# Fitting a minibinder to a DUF1320 domain-containing protein

How does a small protein grip a surface that is polar in one place and greasy in the next? That was the problem posed by this site on a DUF1320 domain-containing protein. Hydroxyl and amide groups, which need hydrogen-bond partners when buried, lay beside aliphatic side chains and a loop with adjacent glycines.

The target sequence: MPYATASQYIQKFGLDDAAQLLADEQNTLTSQLLADAVAVSLGGSWTGTPAQADKDVANAALARLNRQLVVSSNFMDGYLRSAVTLPLAVGDANAGVLEDCCLALVRYGLADDSDNATERMEKAYEQWRSWLKDVQAGRAQLVGATGEAVPSTGRVRTGQAVSMFDWRSFGGGQ

The starting minibinder, 82 residues long: SRRRALLERAGELIRRQPDPGNFLLQLAYQGMERLLEEPSEANRKVLRKVIEQFLAENPRRAREPGIQELEAVFYEFLAEFS

Predicted complex (target, then binder):
Amino acid sequence: MPYATASQYIQKFGLDDAAQLLADEQNTLTSQLLADAVAVSLGGSWTGTPAQADKDVANAALARLNRQLVVSSNFMDGYLRSAVTLPLAVGDANAGVLEDCCLALVRYGLADDSDNATERMEKAYEQWRSWLKDVQAGRAQLVGATGEAVPSTGRVRTGQAVSMFDWRSFGGGQ
Amino acid sequence: SRRRALLERAGELIRRQPDPGNFLLQLAYQGMERLLEEPSEANRKVLRKVIEQFLAENPRRAREPGIQELEAVFYEFLAEFS
């Protein structure tokens, strides 16, 4: 049960960026084909009448994204099981920060597999991994774990967990 | 027409969101256009699924007035084709 979905990945990082990271060797994947693969997974249709080979490329790209979502979520579970009851309840207050973490790990994982990871992606990955270690060790807390934030010797943060990205633009809230 | 007016209203409400390019909202708008152009139960179900996916992925936004109004427009539009 991943902490994020393919549509959330596309929302956070953009359709064009996702298509570039998920591009096939022959570079036939387009943003429209990827968007259509997501729509088809929800029961929709392809735009126009693309060739079957193009549909196969798009579905493979979506499958690769979905596999990376699972891989990254399993990685996160290794740190989180001591701090939160898994699986998360629907509407858990930490869902937003865990989604942001998962999406950053996925983006790095996809980029690293293609030897395309940027310094910014690596830094985000390292910061989220460090945060996960702090959560596991009790140096950082998820909302509702103790009722109050506990000061950490490793990082200076106040209050509830905060994404390293501007999560407000993606509908985080109360 | 009322169907067209609801489509235009949904587009207006989406443009007012802090994230007007939201992937699922754009898919929902495209689903409205498709259902309007080619009414069918299949197209109605696709639109419903996309709307439900957006709400499931954005549960905290359900209380935002702009999202509440948009949701009402979506379901009113769906009702026009039942």

All the structures and binding outcomes here were computed predictions, not experimental measurements.

At the outset, binder Asn22, Phe23 and Leu24 met the target helix around Ser7 and Gln11, with Phe23 also reaching target Ala35 and Val38. Binder Leu27 lay against the target's Ala39, Val46 against its glycine loop, Glu57 by its Thr5, and Arg60 by its Ala93. At each step of this computational run, a script made swaps in the parent sequence, meaning the best binder so far.

## 1. Phe23Val and Gln53Asn

Binder Phe23 rested against target Ser7, Ile10, Ala35 and Val38, with a backbone hydrogen bond to Gln11. Binder Gln53 only grazed Thr5, Ser7 and Leu42.

The variant ranked worse, and the model could not place it reliably. Valine was probably too short to bridge the target helices as the ring had, although either swap could have contributed.

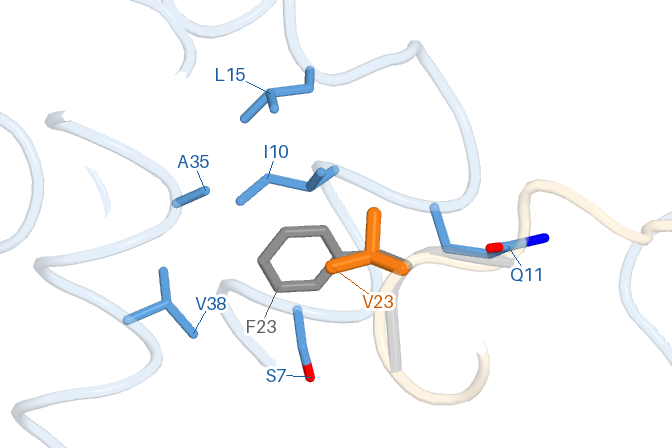
Phe23Val is laid onto the parent's pose near target Ile10, Ala35 and Val38, with the old side chain gray, the new one orange and target residues blue. Only one of the repeated predictions is pictured each time, with dashes for its possible hydrogen bonds; the text counts only contacts that most of the models share.

## 2. Glu57Val and Arg61Lys

Binder Glu57 hydrogen-bonded to target Thr5 and Ser7, leaned on Thr5 and Gln8, and made a backbone hydrogen bond to Gln8. Binder Arg61 had no lasting partner on the target.

By the model, this design was less likely to bind. No dependable pose emerged. Valine's side chain cannot accept hydrogen bonds, a plausible cause, though the swaps were not separated.

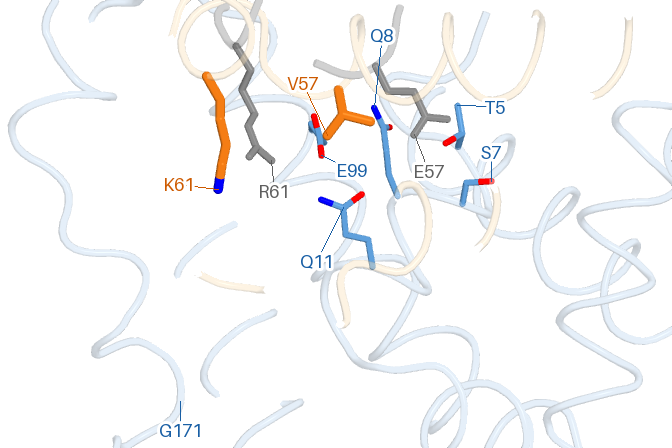
Glu57Val and Arg61Lys appear with target residues including Thr5, Ser7 and Gln8.

## 3. Arg60Ser

The binder's Arg60 hydrogen-bonded to the backbone of target Ala93.

With serine there, the design ranked about the same, and the parent sequence was retained. Ser60 made no regular contact, and the pose shifted. The lost bond had apparently been worth little, or the shift made up for it.

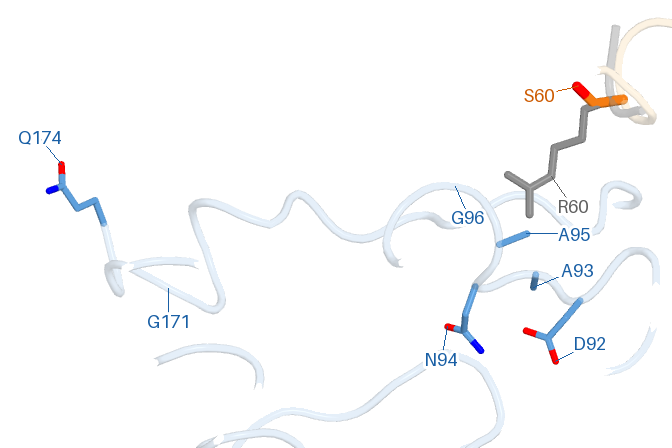
Arg60Ser is shown with the target stretch from Asp92 to Gly96.

## 4. Lys49Tyr and Glu57His

Binder Lys49 just brushed target Leu42, while Glu57 engaged the hydroxyls of Thr5 and Ser7.

The pair was inferior by the score and yielded no trustworthy pose. Histidine can form hydrogen bonds, but its ring may have been a poor substitute for a flexible, charged arm. The tyrosine's share remained unknown.

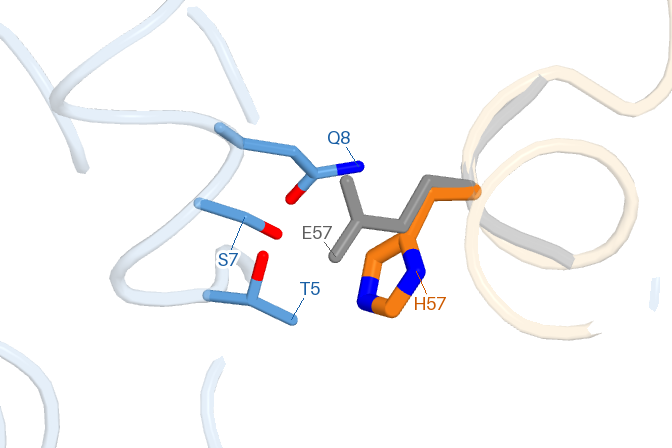
Glu57His is overlaid on the parent's pose beside target Thr5, Ser7 and Gln8.

## 5. Glu57Gln and Asn58Ala

Here the binder carboxylate facing target Thr5 and Ser7 became an amide. Its loop neighbor Asn58, which had no stable target contact, became alanine.

This variant ranked worse, with its placement uncertain. Glutamine kept the length but gave up the charge, which may have weakened the hydrogen bonds. Alanine might also have disturbed the loop.

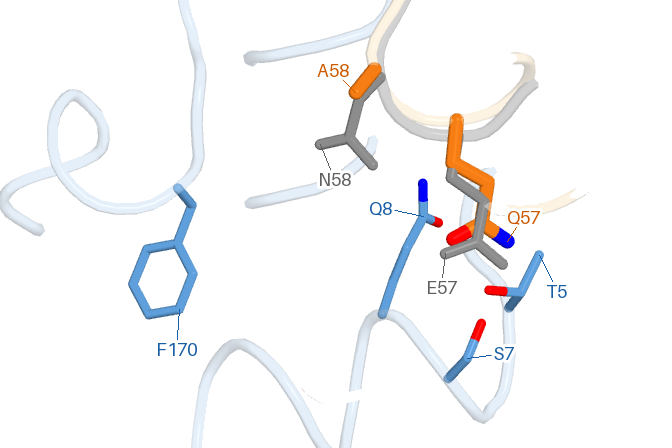
Glu57Gln and Asn58Ala are laid onto the parent's pose with target Thr5, Ser7, Gln8 and Phe170.

## 6. Gln30Arg and Met32Ala

Gln30 and Met32 sat in the binder's second helix, and neither touched the target consistently.

The model judged this design more likely to bind, and it became the parent sequence. Arg30 formed a salt bridge with target Asp36 and hydrogen bonds to Thr47 and the backbone of Ser45. Binder Lys49 also settled against Leu42, while Ala32 stayed out of contact. Arginine's reach and positive charge offered the likeliest explanation, but an indirect effect of the alanine could not be excluded.

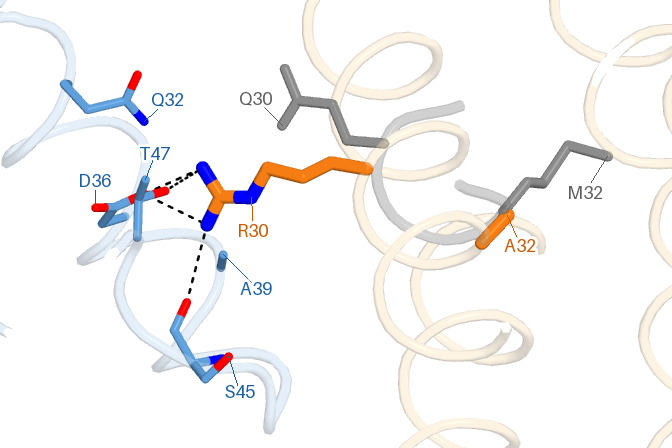
Gln30Arg and Met32Ala appear with target residues including Asp36, Ser45 and Thr47.

## 7. Asn22Val and Glu57Phe

In the new parent sequence, loop residue Asn22 hydrogen-bonded to target Gln11. Glu57 still bonded to Thr5 and Ser7 and lay against Gln8.

The result ranked far worse, and no clear binding arrangement was found. Both swaps put hydrocarbon opposite polar groups, presumably leaving those groups without partners.

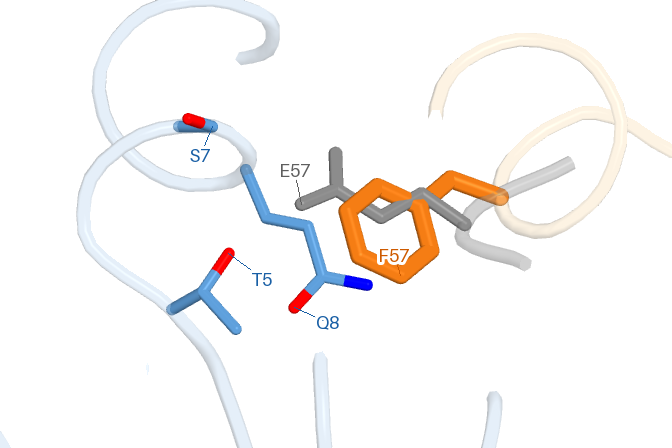
Glu57Phe is shown with target Thr5, Ser7 and Gln8.

## 8. Asn22His and Glu57Leu

The same binder positions changed again: Asn22, the partner of target Gln11, and Glu57, the partner of Thr5 and Ser7.

By the score, this design was far inferior. Its pose was unresolved. Leucine offered roughly glutamate's bulk, which hinted that filling the space was not enough, though the histidine may have added to the loss.

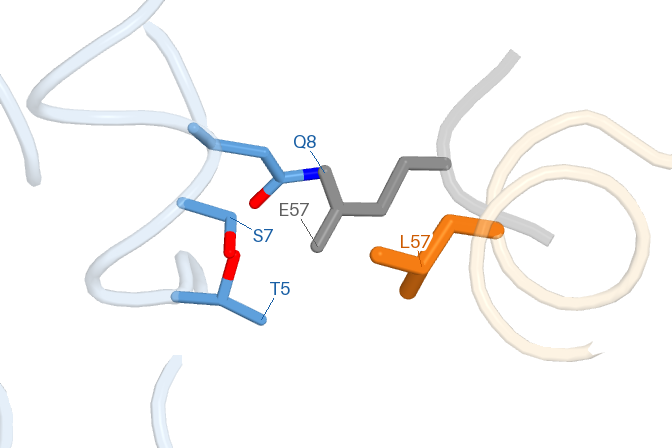
Target Thr5, Ser7 and Gln8 are drawn around Glu57Leu.

## 9. Glu57Lys

This single swap reversed the charge of the binder residue touching target Thr5, Ser7 and Gln8.

It ranked worse. The binder adopted a different pose, in which Lys57 formed a salt bridge with target Asp134. Lysine's ammonium group cannot accept hydrogen bonds, and the new pairing apparently did not repay the loss of the original arrangement.

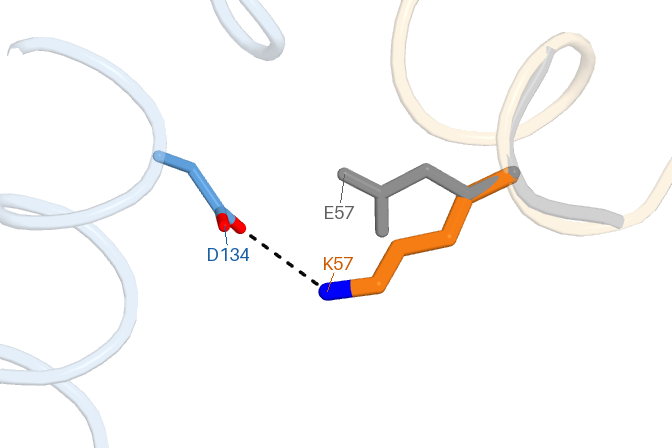
Glu57Lys appears with target Asp134, the old binder laid onto the new pose.

## 10. Glu57His

Histidine again replaced the binder glutamate bonded to target Thr5 and Ser7, this time alone.

Binding became far less likely, by the model, and no reliable pose remained. With no companion swap, the loss belonged to position 57. Polarity alone seemed insufficient without glutamate's charge and shape.

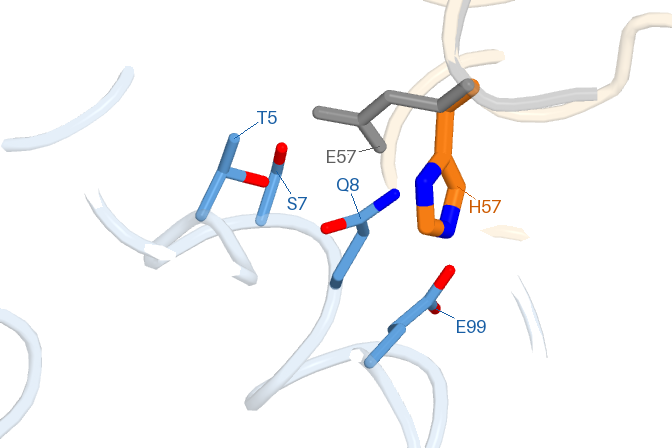
Glu57His is superimposed on the parent's pose with target Thr5, Ser7, Gln8 and Glu99.

## 11. Pro20Gly

Pro20 lay in the loop leading into the binder's second helix and had no persistent target contact.

The variant ranked far better and took over as the parent sequence. The pose shifted, but Gly20 made no steady contact either, so its own contacts did not explain the gain. Perhaps trading rigid proline for flexible glycine let neighboring residues seat themselves more comfortably.

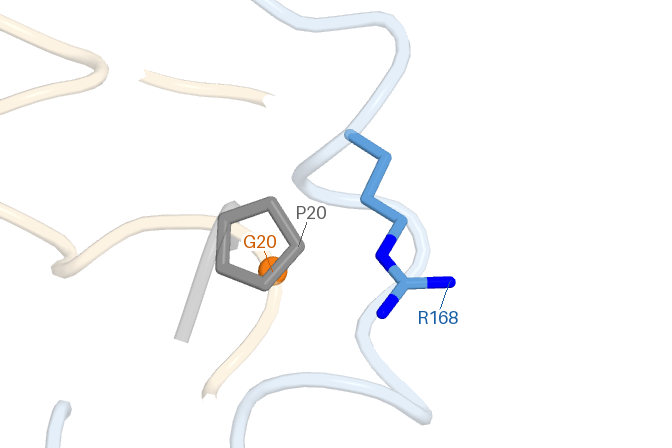
Pro20Gly is shown with target Arg168, the old binder laid onto the new pose.

## 12. Asp19Val and Glu57Lys

Binder loop residue Asp19 now hydrogen-bonded to target Gln11, and Glu57 held its place at Thr5, Ser7 and Gln8.

This combination proved far inferior by the score. Val19 lost the contact, and in a shifted pose Lys57 formed a salt bridge with target Glu99. Binder Gly21 and Leu24 gained backbone hydrogen bonds to Gln11, but Asn22 no longer rested on it, and binder Val46 left target Gly43 and Gly44. Once more, new contacts seemed a poor trade for the old ones.

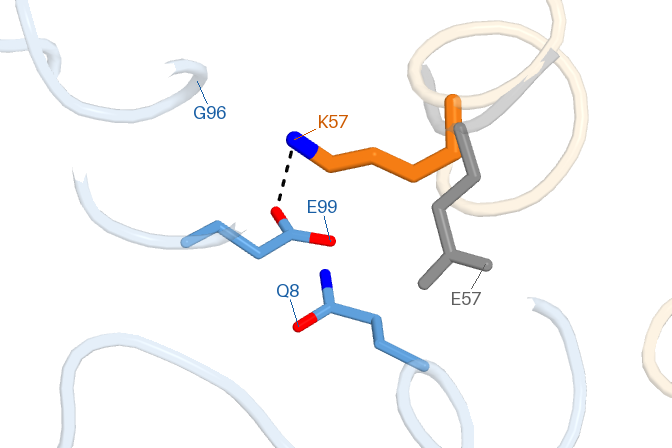
Glu57Lys appears with target Gln8, Gly96 and Glu99, the old binder laid onto the new pose.

## 13. Phe23Arg and Glu57Asp

Binder Phe23 was nestled among target Ser7, Ile10, Ala35, Val38 and, with this parent sequence, Trp167. Binder Glu57 reached Thr5 and Ser7.

The design ranked far worse and could not be positioned with confidence. Arginine brought a charge to a largely nonpolar patch, while aspartate kept the carboxylate on a shorter arm. Either could have been responsible.

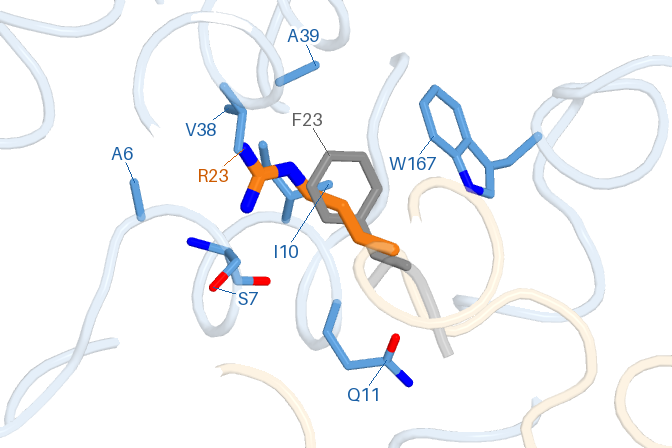
Phe23Arg is laid onto the parent's pose among target residues including Ile10, Val38 and Trp167.

## 14. Val46Tyr and Glu71Arg

Val46, in the binder's third helix, touched target Gly43 and Gly44. Glu71, in the fifth, had no regular target contact.

By the model, this design was far more likely to bind, and both swaps entered the parent sequence. Tyr46 kept the glycine contacts and extended to target Ala39 and Leu42. The pose shifted, binder Arg30 lost its bond to Thr47, and Arg71 found no steady partner. Glycines leave their backbone exposed, which probably suited a flat ring, although this step did not separate the swaps.

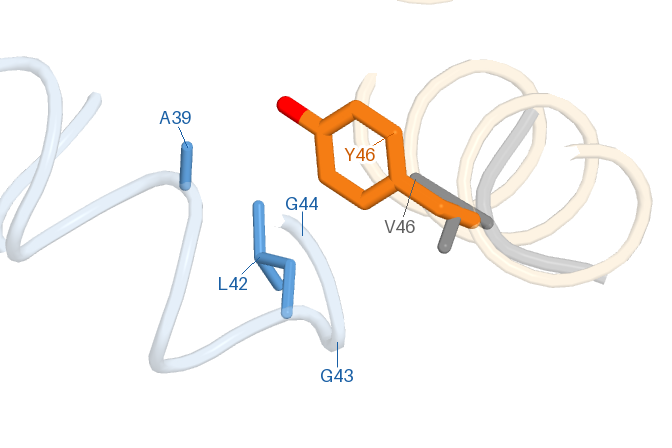
Val46Tyr is shown with target Ala39, Leu42, Gly43 and Gly44.

## 15. Val50Ser and Glu57Pro

Both swaps fell in the binder's third helix, where Val50 pressed against target Leu42 and Glu57 bonded to Thr5, Ser7 and Gln8.

The variant was far inferior by the score, with no credible pose. Serine offered less nonpolar surface, while proline removed the carboxylate and may have distorted the helix. Their effects could not be told apart.

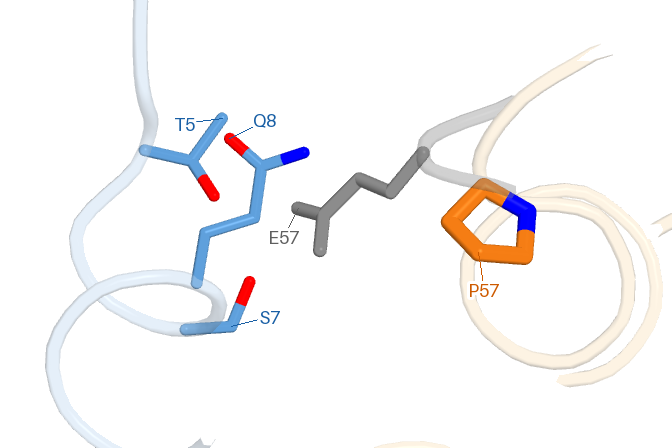
Glu57Pro is overlaid on the parent's pose near target Thr5, Ser7 and Gln8.

## 16. Tyr46Ile

Binder Tyr46 covered target Ala39, Leu42, Gly43 and Gly44, and it alone was changed.

Isoleucine ranked far worse. In a shifted pose it reached only the glycines, as valine had. Binder Asp19 regained its hydrogen bond to Gln11 and Arg30 its salt bridge with Asp36, but these did not compensate. Because Arg71 was still present, this comparison showed that the tyrosine mattered, probably through its broader coverage.

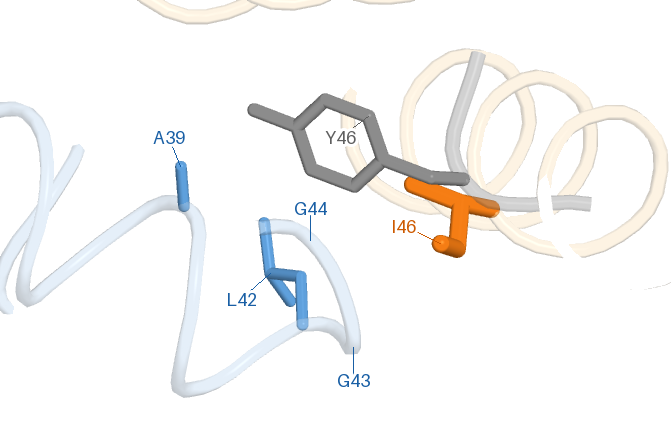
Tyr46Ile is shown with target Ala39, Leu42, Gly43 and Gly44.

## What the predictions favored

The best design came from step 14 and carried Pro20Gly, Gln30Arg, Met32Ala, Val46Tyr and Glu71Arg. It ranked far better than the start, and its interface was predicted with confidence.

Its sequence: SRRRALLERAGELIRRQPDGGNFLLQLAYRGAERLLEEPSEANRKYLRKVIEQFLAENPRRAREPGIQELRAVFYEFLAEFS

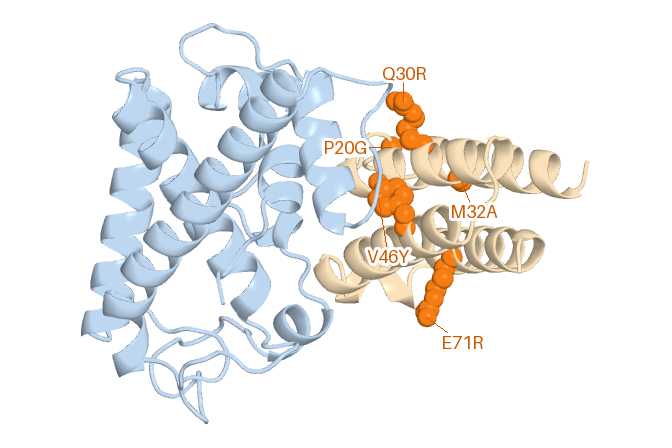
The final complex shows the target in pale blue and the binder in pale orange, with side chains that differ from the start as orange spheres.

On the polar side, the predictions favored glutamate at binder position 57, facing target Thr5, Ser7 and Gln8. Every variant that replaced it ranked worse, although only lysine and histidine were tested alone. Binder Asn22 supplied an amide partner for Gln11.

On the nonpolar side, they favored aromatic rings: binder Tyr46 across target Ala39, Leu42 and the glycines, and, on the evidence of paired swaps only, binder Phe23 against Ile10, Ala35 and Val38. Binder Leu24 and Leu27 rested on Ser7 and Ala39, while Lys49, Val50 and Gln53 gathered around target Leu42. Glycine was preferred to proline at binder position 20. Binder Arg30 arrived with an improvement, but its contacts did not persist in the final interface.

The choices to avoid, by these predictions, were smaller branched side chains in place of the rings, probably a charge at position 23, and any of the tested replacements for Glu57, even one that found a salt bridge elsewhere.